Side-chain replacements in a minibinder against a Moraxella acetyltransferase

The target is [ribosomal protein bS18]-alanine N-acetyltransferase from Moraxella.

Target sequence: MLADVSFSDVLAQISELERILQADDAWDSAAIGDVLSQFGAGVLWLAQDDVVMGYCIYSVVFEVAEVLRIGTHPDFQRQGVAVRLLDELFALCGASDECESVLLEVRADNAPAIALYERVGFGQIDVRKNYYRNANGASGTDALIMQRSLG

Starting binder sequence: HNKAGVERLMEELLEAMERRFLKLLDIVRAKGFDLFGYEIIKHAMDFNYIHNKSKIQELGRDLPEEELEAIIERLSRRVEELFDRVIARARAQ

Predicted structure:
Amino acid sequence: MLADVSFSDVLAQISELERILQADDAWDSAAIGDVLSQFGAGVLWLAQDDVVMGYCIYSVVFEVAEVLRIGTHPDFQRQGVAVRLLDELFALCGASDECESVLLEVRADNAPAIALYERVGFGQIDVRKNYYRNANGASGTDALIMQRSLG
Amino acid sequence: HNKAGVERLMEELLEAMERRFLKLLDIVRAKGFDLFGYEIIKHAMDFNYIHNKSKIQELGRDLPEEELEAIIERLSRRVEELFDRVIARARAQ
Repeated sequence: MLADVSFSDVLAQISELERILQADDAWDSAAIGDVLSQFGAGVLWLAQDDVVMGYCIYSVVFEVAEVLRIGTHPDFQRQGVAVRLLDELFALCGASDECESVLLEVRADNAPAIALYERVGFGQIDVRKNYYRNANGASGTDALIMQRSLG
Repeated sequence: HNKAGVERLMEELLEAMERRFLKLLDIVRAKGFDLFGYEIIKHAMDFNYIHNKSKIQELGRDLPEEELEAIIERLSRRVEELFDRVIARARAQ
């Protein structure tokens, strides 16, 4: 099963999940490829029977790892997939001599995501006011910067 | 007392940032500096700044608010200057 799943097939599934989960903000295959070609970037995924259950696109640059994208296939949501992906990222970063923490950005109004991140040890350390533009006429939505220390 | 220690930490963090982000620039330039290279450096420096600010805030938590804010403002300005130098070096080839 895993021996028959090519990386290009995994990327194709991630691109489709991006369309489903992110709509107008989705990364297409070319954008994902460009991100993954950059220094420190990588992708983690979990698959069952050749179906990608979830993915995490990340970067590690010196002391800081960043979750750039994380998504869970709709049929596998609420089954701990995101927690497993984040735990794997923490283990990956913890094996590095240099990496001290994992950071991420999240919309302040995304309560489910914030709750998940808090459960796995993230805490808010900063805020970027009006970072996300809302459609016509409304003030922007803040971005929370959350951190999990690896020490 | 604690103020001097917080300022010393700030200087150490800035020195480390400079060494590391000049090294990152060399790596990015070897692959051909482009819009993604610029965004990678900017994103990494932004998040490294936030990480370092958090260290400064923790060490300086007992300082008067005005003093800590001034140190953080200096850190912010120094990081902006470093970013400008890194990008200028990238464009000069």

All structures and effects described here are predictions from a structural model, plausible but not verified by measurement.

1. With the starting binder as the template, what does F47R in its second helix do? This replacement is expected to enhance affinity greatly. The phenylalanine lies against the target's E66, L103 and E105, offering nothing to balance the glutamates' charge. Arginine stays against E66 and L103 and forms salt bridges with E66 and E105, which probably outweigh the nearby positive charge of target R128. Elsewhere, binder F36 and H51 gain contact with target Q38 and E63, respectively. The mutant becomes the template.

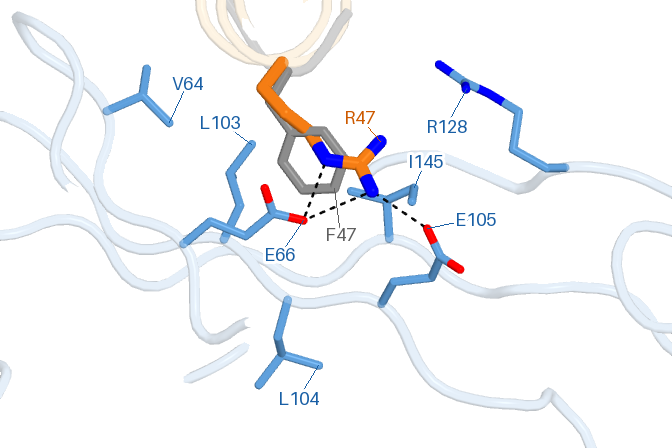
F47R is shown with the old side chain in gray, the new one in orange and target residues, including E66, L103, E105 and R128, in blue. In every panel, a dashed line is a polar contact in that particular model; some don't hold up in repeat predictions, and the text doesn't count them.

2. How does R47H fare at the same position? It is expected to reduce affinity greatly. The model cannot place this mutant reliably on the target, so its contacts are unknown. Histidine is shorter than arginine and mostly uncharged, so, like phenylalanine, it presumably cannot supply the salt bridges to target E66 and E105. The template keeps R47.

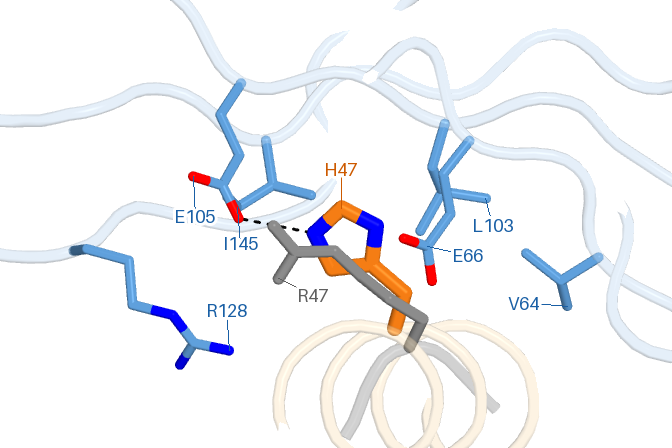
R47H is shown with target residues including E66, L103 and E105.

3. What follows from L24F in the binder's first helix? Predicted affinity stays about the same. Leucine rests against the target's aromatic F39 and F62, and phenylalanine keeps these partners while also reaching V61. Leucine seems to cover this hydrophobic patch well enough already, and it stays.

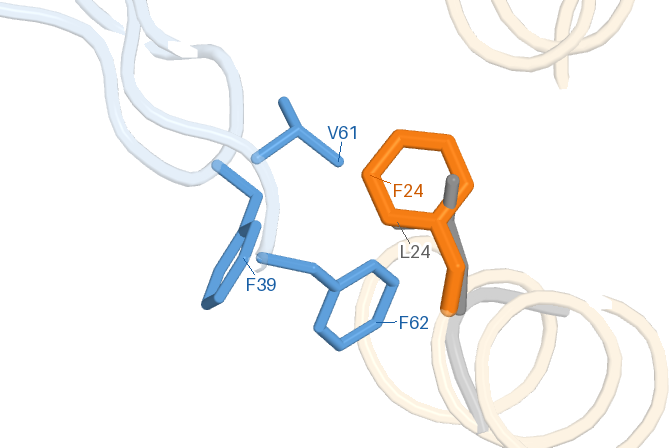
L24F is shown beside target F39, V61 and F62.

4. What is the effect of R20W, also in the first helix? The replacement is expected to reduce affinity. Arginine lies against target F62 and forms salt bridges with E63 and E98, whereas tryptophan touches F62 and E63 without pairing any charge. Binder K55 gains a salt bridge to target E63, but binder N48 and H51 lose their contacts with that glutamate, and binder F21 parts from target F62. The bulky ring may suit this acidic region poorly and unsettle its neighbours. The template is unchanged.

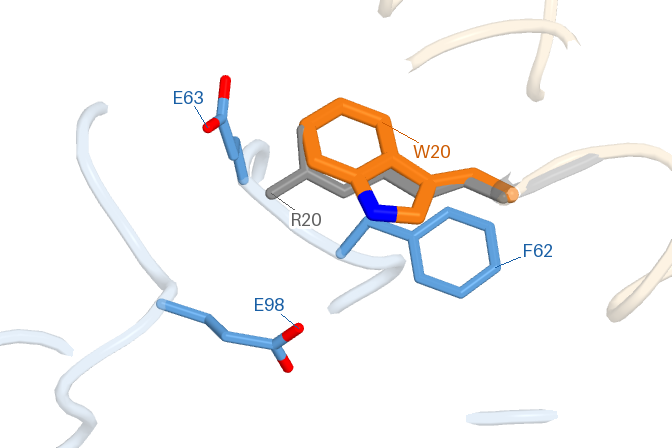
R20W is shown with target F62, E63 and E98.

5. How does K53Y in the second helix compare with the template? A reduction in affinity is expected. Lysine forms a salt bridge with target D126, while tyrosine only grazes I125. So little hydrophobic contact probably cannot repay the lost charge pair, and K53 is retained.

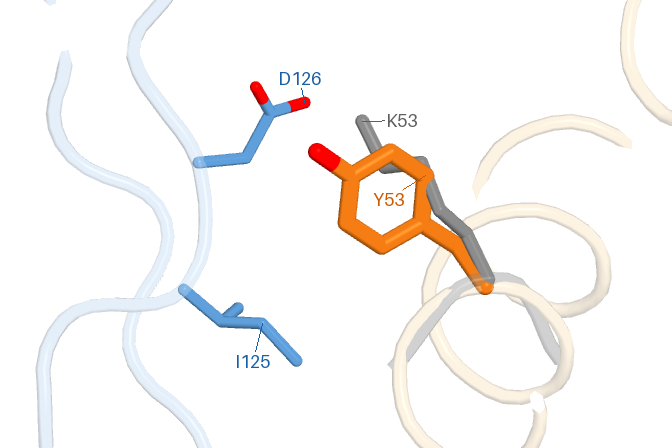
K53Y is shown near target I125 and D126.

6. Back in the first helix, what does R20H do? It is expected to enhance affinity. Histidine keeps the contact with target F62, although arginine's salt bridges to E63 and E98 disappear and binder H51 no longer leans on target E63. These contacts do not explain the gain, though a compact polar ring may be easier to accommodate here. This mutant is the new template.

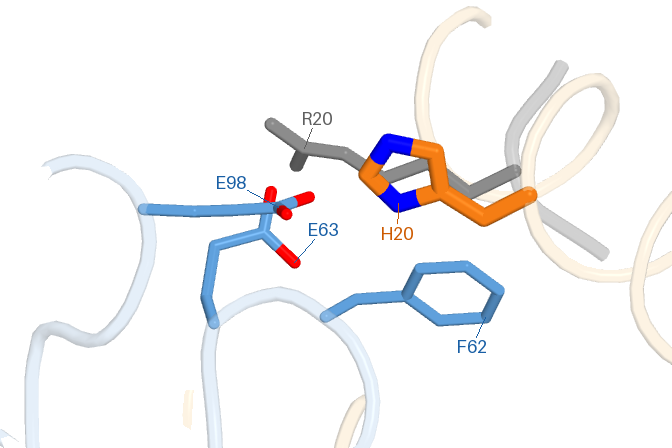
R20H is shown beside target F62, E63 and E98.

7. What happens with K31T, further along the first helix? Affinity is expected to be essentially unchanged. Lysine donates a hydrogen bond to the backbone of target S37, and the shorter threonine has no lasting contact with the target. That bond appears to be worth little, perhaps because water can satisfy the same groups. The replacement is not carried forward.

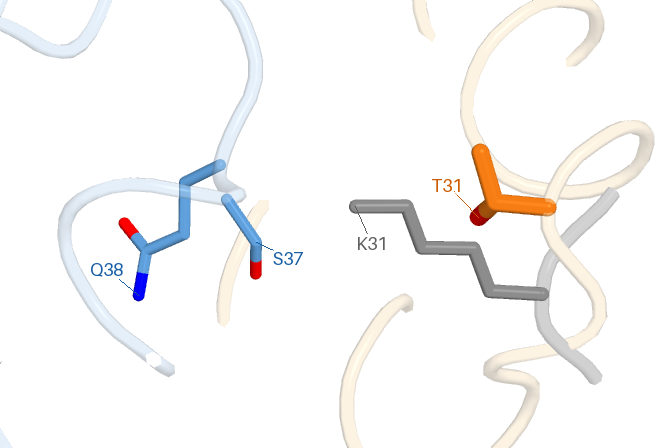
K31T is shown with target S37 and Q38.

8. How does the binder respond to I40A in its second helix? Little change in affinity is predicted. Isoleucine sits against target Q38, which alanine hardly reaches, while binder A44 picks up contact with target V61. Either the packing against Q38 matters little or the new contact offsets its loss. The template retains I40.

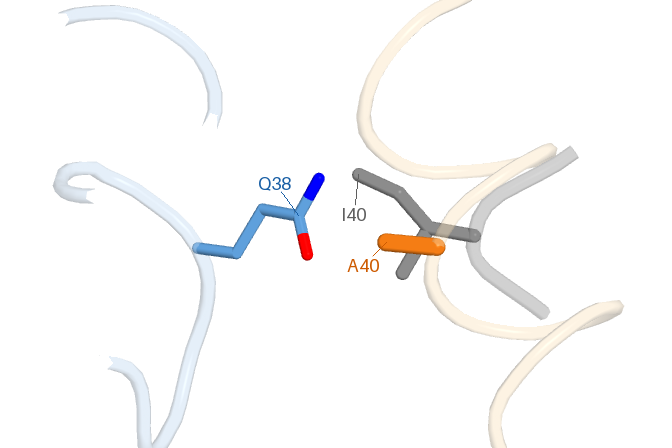
I40A is shown next to target Q38.

9. What comes of I50F in the same helix? This mutant is expected to have reduced affinity. Isoleucine nestles against the target's I125 and I145. Phenylalanine keeps I145 but exchanges I125 for the charged D126 and R128, probably poorer company for a nonpolar side chain. I50 remains in place.

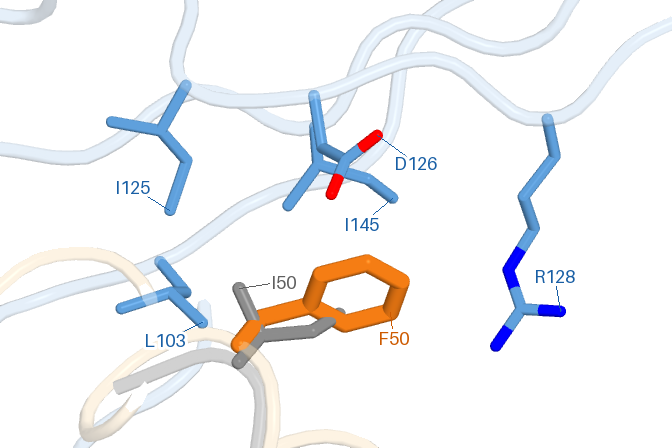
I50F is shown among target L103, I125, D126, R128 and I145.

10. What does H43F, also in the second helix, do to binding? It is expected to reduce affinity. Histidine forms a hydrogen bond with target E66, while phenylalanine lies against E66 and L68 but cannot make that bond. Crowding a carboxylate with a nonpolar ring is the likely cost, and a new contact between binder A44 and target V61 does not make up for it. The template keeps H43.

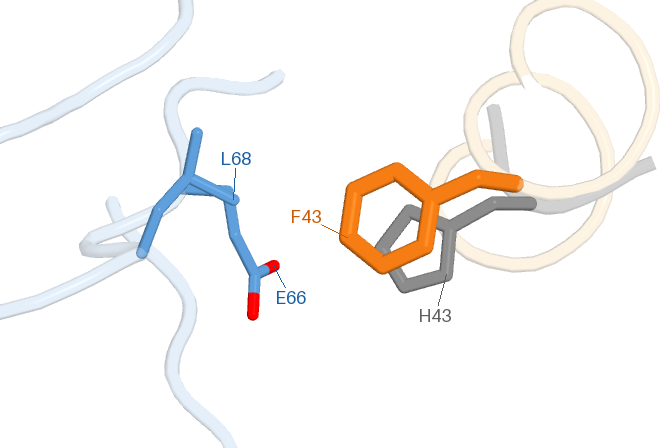
H43F is shown with target E66 and L68.

11. How does A16R in the first helix fare? Enhanced affinity is expected. Alanine makes no persistent contact with the target, whereas arginine extends along target E63 and forms salt bridges with E63 and E100. Its length and positive charge appear to bring an unused position into the interface. The mutant takes over as the template.

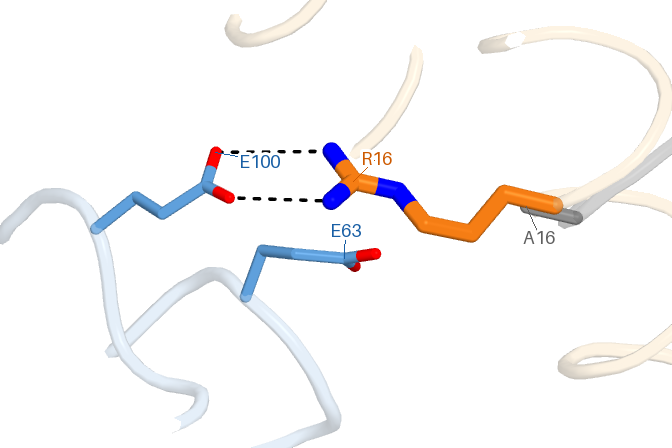
A16R is shown beside target E63 and E100.

12. What is the result of H51S in the second helix? The replacement is expected to reduce affinity. Histidine fits against target V64 and E100 and forms hydrogen bonds with E100 and S101, while serine bonds to Q147 instead. Binder K23 and S54 gain contact with target F62 and I125, respectively, and binder F21 loses F62. Serine is probably too small to reproduce histidine's combination of packing and hydrogen bonding, so H51 stays.

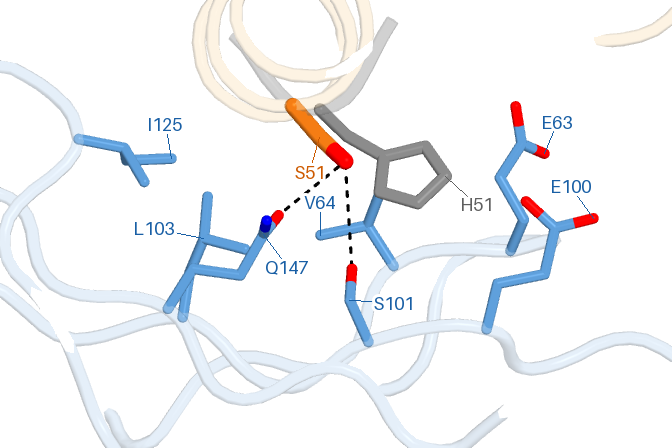
H51S is shown with target residues including V64, E100, S101 and Q147.

13. What does L25A in the first helix bring? It is expected to enhance affinity. Neither side chain is in sustained contact with the target, and the change seen elsewhere is a lost hydrogen bond between binder S54 and target Q147. The contacts therefore do not account for the result, and an effect on how the binder's helices settle is only a possibility. A25 is carried into the template.

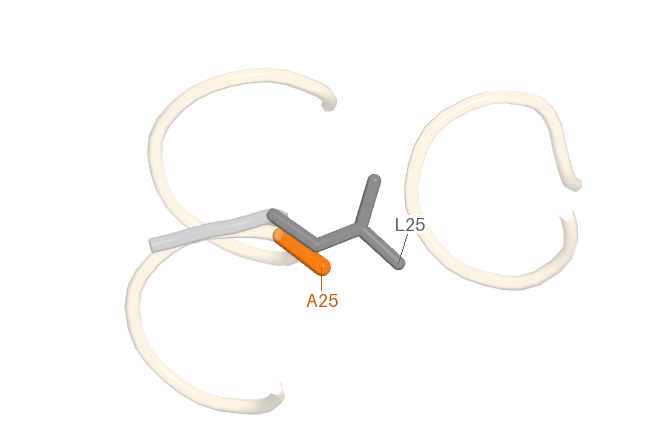
L25A is shown with no target residue close enough to be drawn.

14. How does F36L in the second helix compare? Affinity is expected to stay roughly level. Phenylalanine rests on target D34 and Q38, and leucine merely brushes Q38. Together with K31T and I40A, this suggests that contacts with the target's stretch from D34 to Q38 individually contribute little. The template keeps F36.

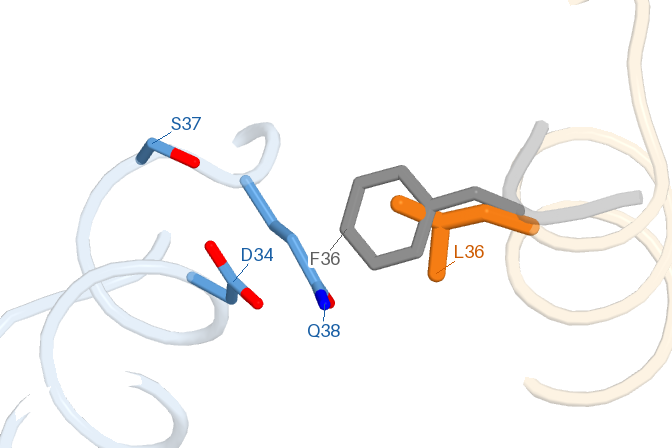
F36L is shown near target D34, S37 and Q38.

15. What about S54A, further along that helix? No appreciable change in affinity is predicted. Serine and alanine alike make only glancing contact with target I125 and Q147, so the hydroxyl seems to add little in this template. S54 is left as it is.

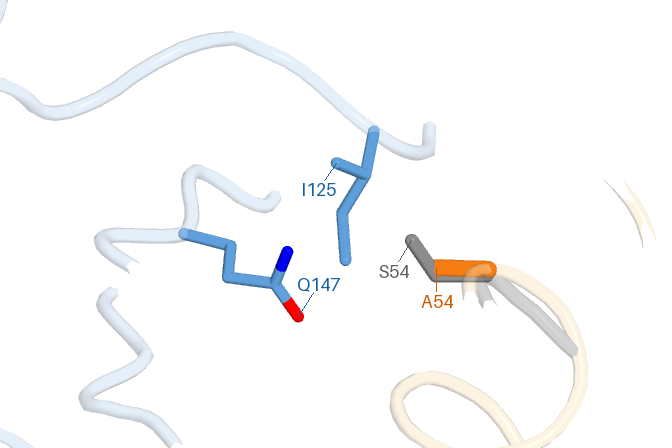
S54A is shown with target I125 and Q147.

16. What does H20M do in the first helix? It is expected to reduce affinity. In the current template, histidine touches target F62 and also forms hydrogen bonds with E63 and E98. Methionine lies against F62 and E63 without those bonds. As with tryptophan, packing alone seems a poor substitute for polar contact with the glutamates. H20 is retained.

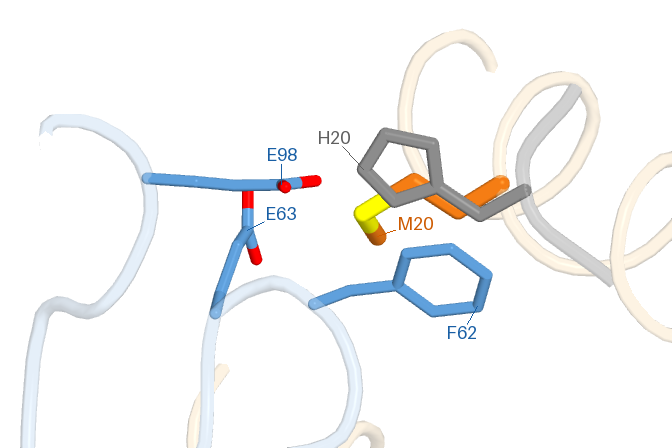
H20M is shown beside target F62, E63 and E98.

The best design overall carries A16R/R20H/L25A/F47R. Together these replacements are expected to enhance affinity greatly over the starting binder, and the interface is modelled with confidence.

Final binder sequence: HNKAGVERLMEELLERMERHFLKLADIVRAKGFDLFGYEIIKHAMDRNYIHNKSKIQELGRDLPEEELEAIIERLSRRVEELFDRVIARARAQ

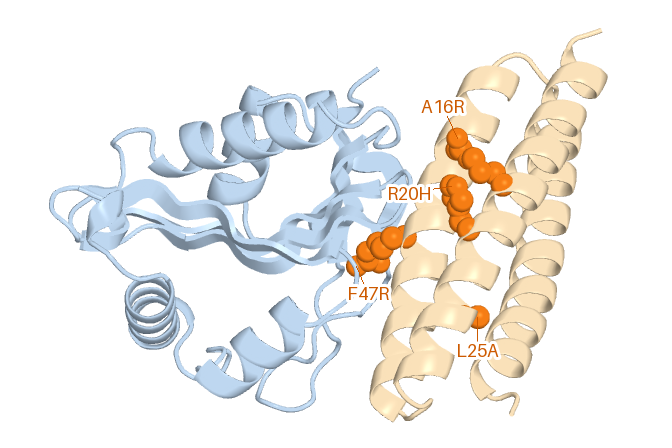
The whole final complex is shown with the target in pale blue, the binder in pale orange and the side chains that differ from the start as orange spheres.

The predictions favor a binder that meets this target's acidic surface with positive charges and hydrogen bond donors. Arginine at binder position 47, facing target E66 and E105, has the largest effect. Arginine is also favored at 16, reaching target E63 and E100, and lysine at 53, paired with target D126. Histidine is the best of the residues tried at binder position 20 (by target F62, E63 and E98), at 43 (by E66) and at 51 (by V64, E100 and S101).

For the hydrophobic patches, the predictions favor isoleucine at binder position 50, against target I125 and I145, and accept leucine or phenylalanine at 24, against target F39 and F62. Alanine is preferred to leucine at binder position 25 for unclear reasons, while 31, 36, 40 and 54 each tolerate a smaller side chain. The predictions argue against trading charge pairs or hydrogen bonds for hydrophobic bulk at binder positions 20, 43, 47 and 53, against shortening the side chains at 47 and 51, and against phenylalanine at 50.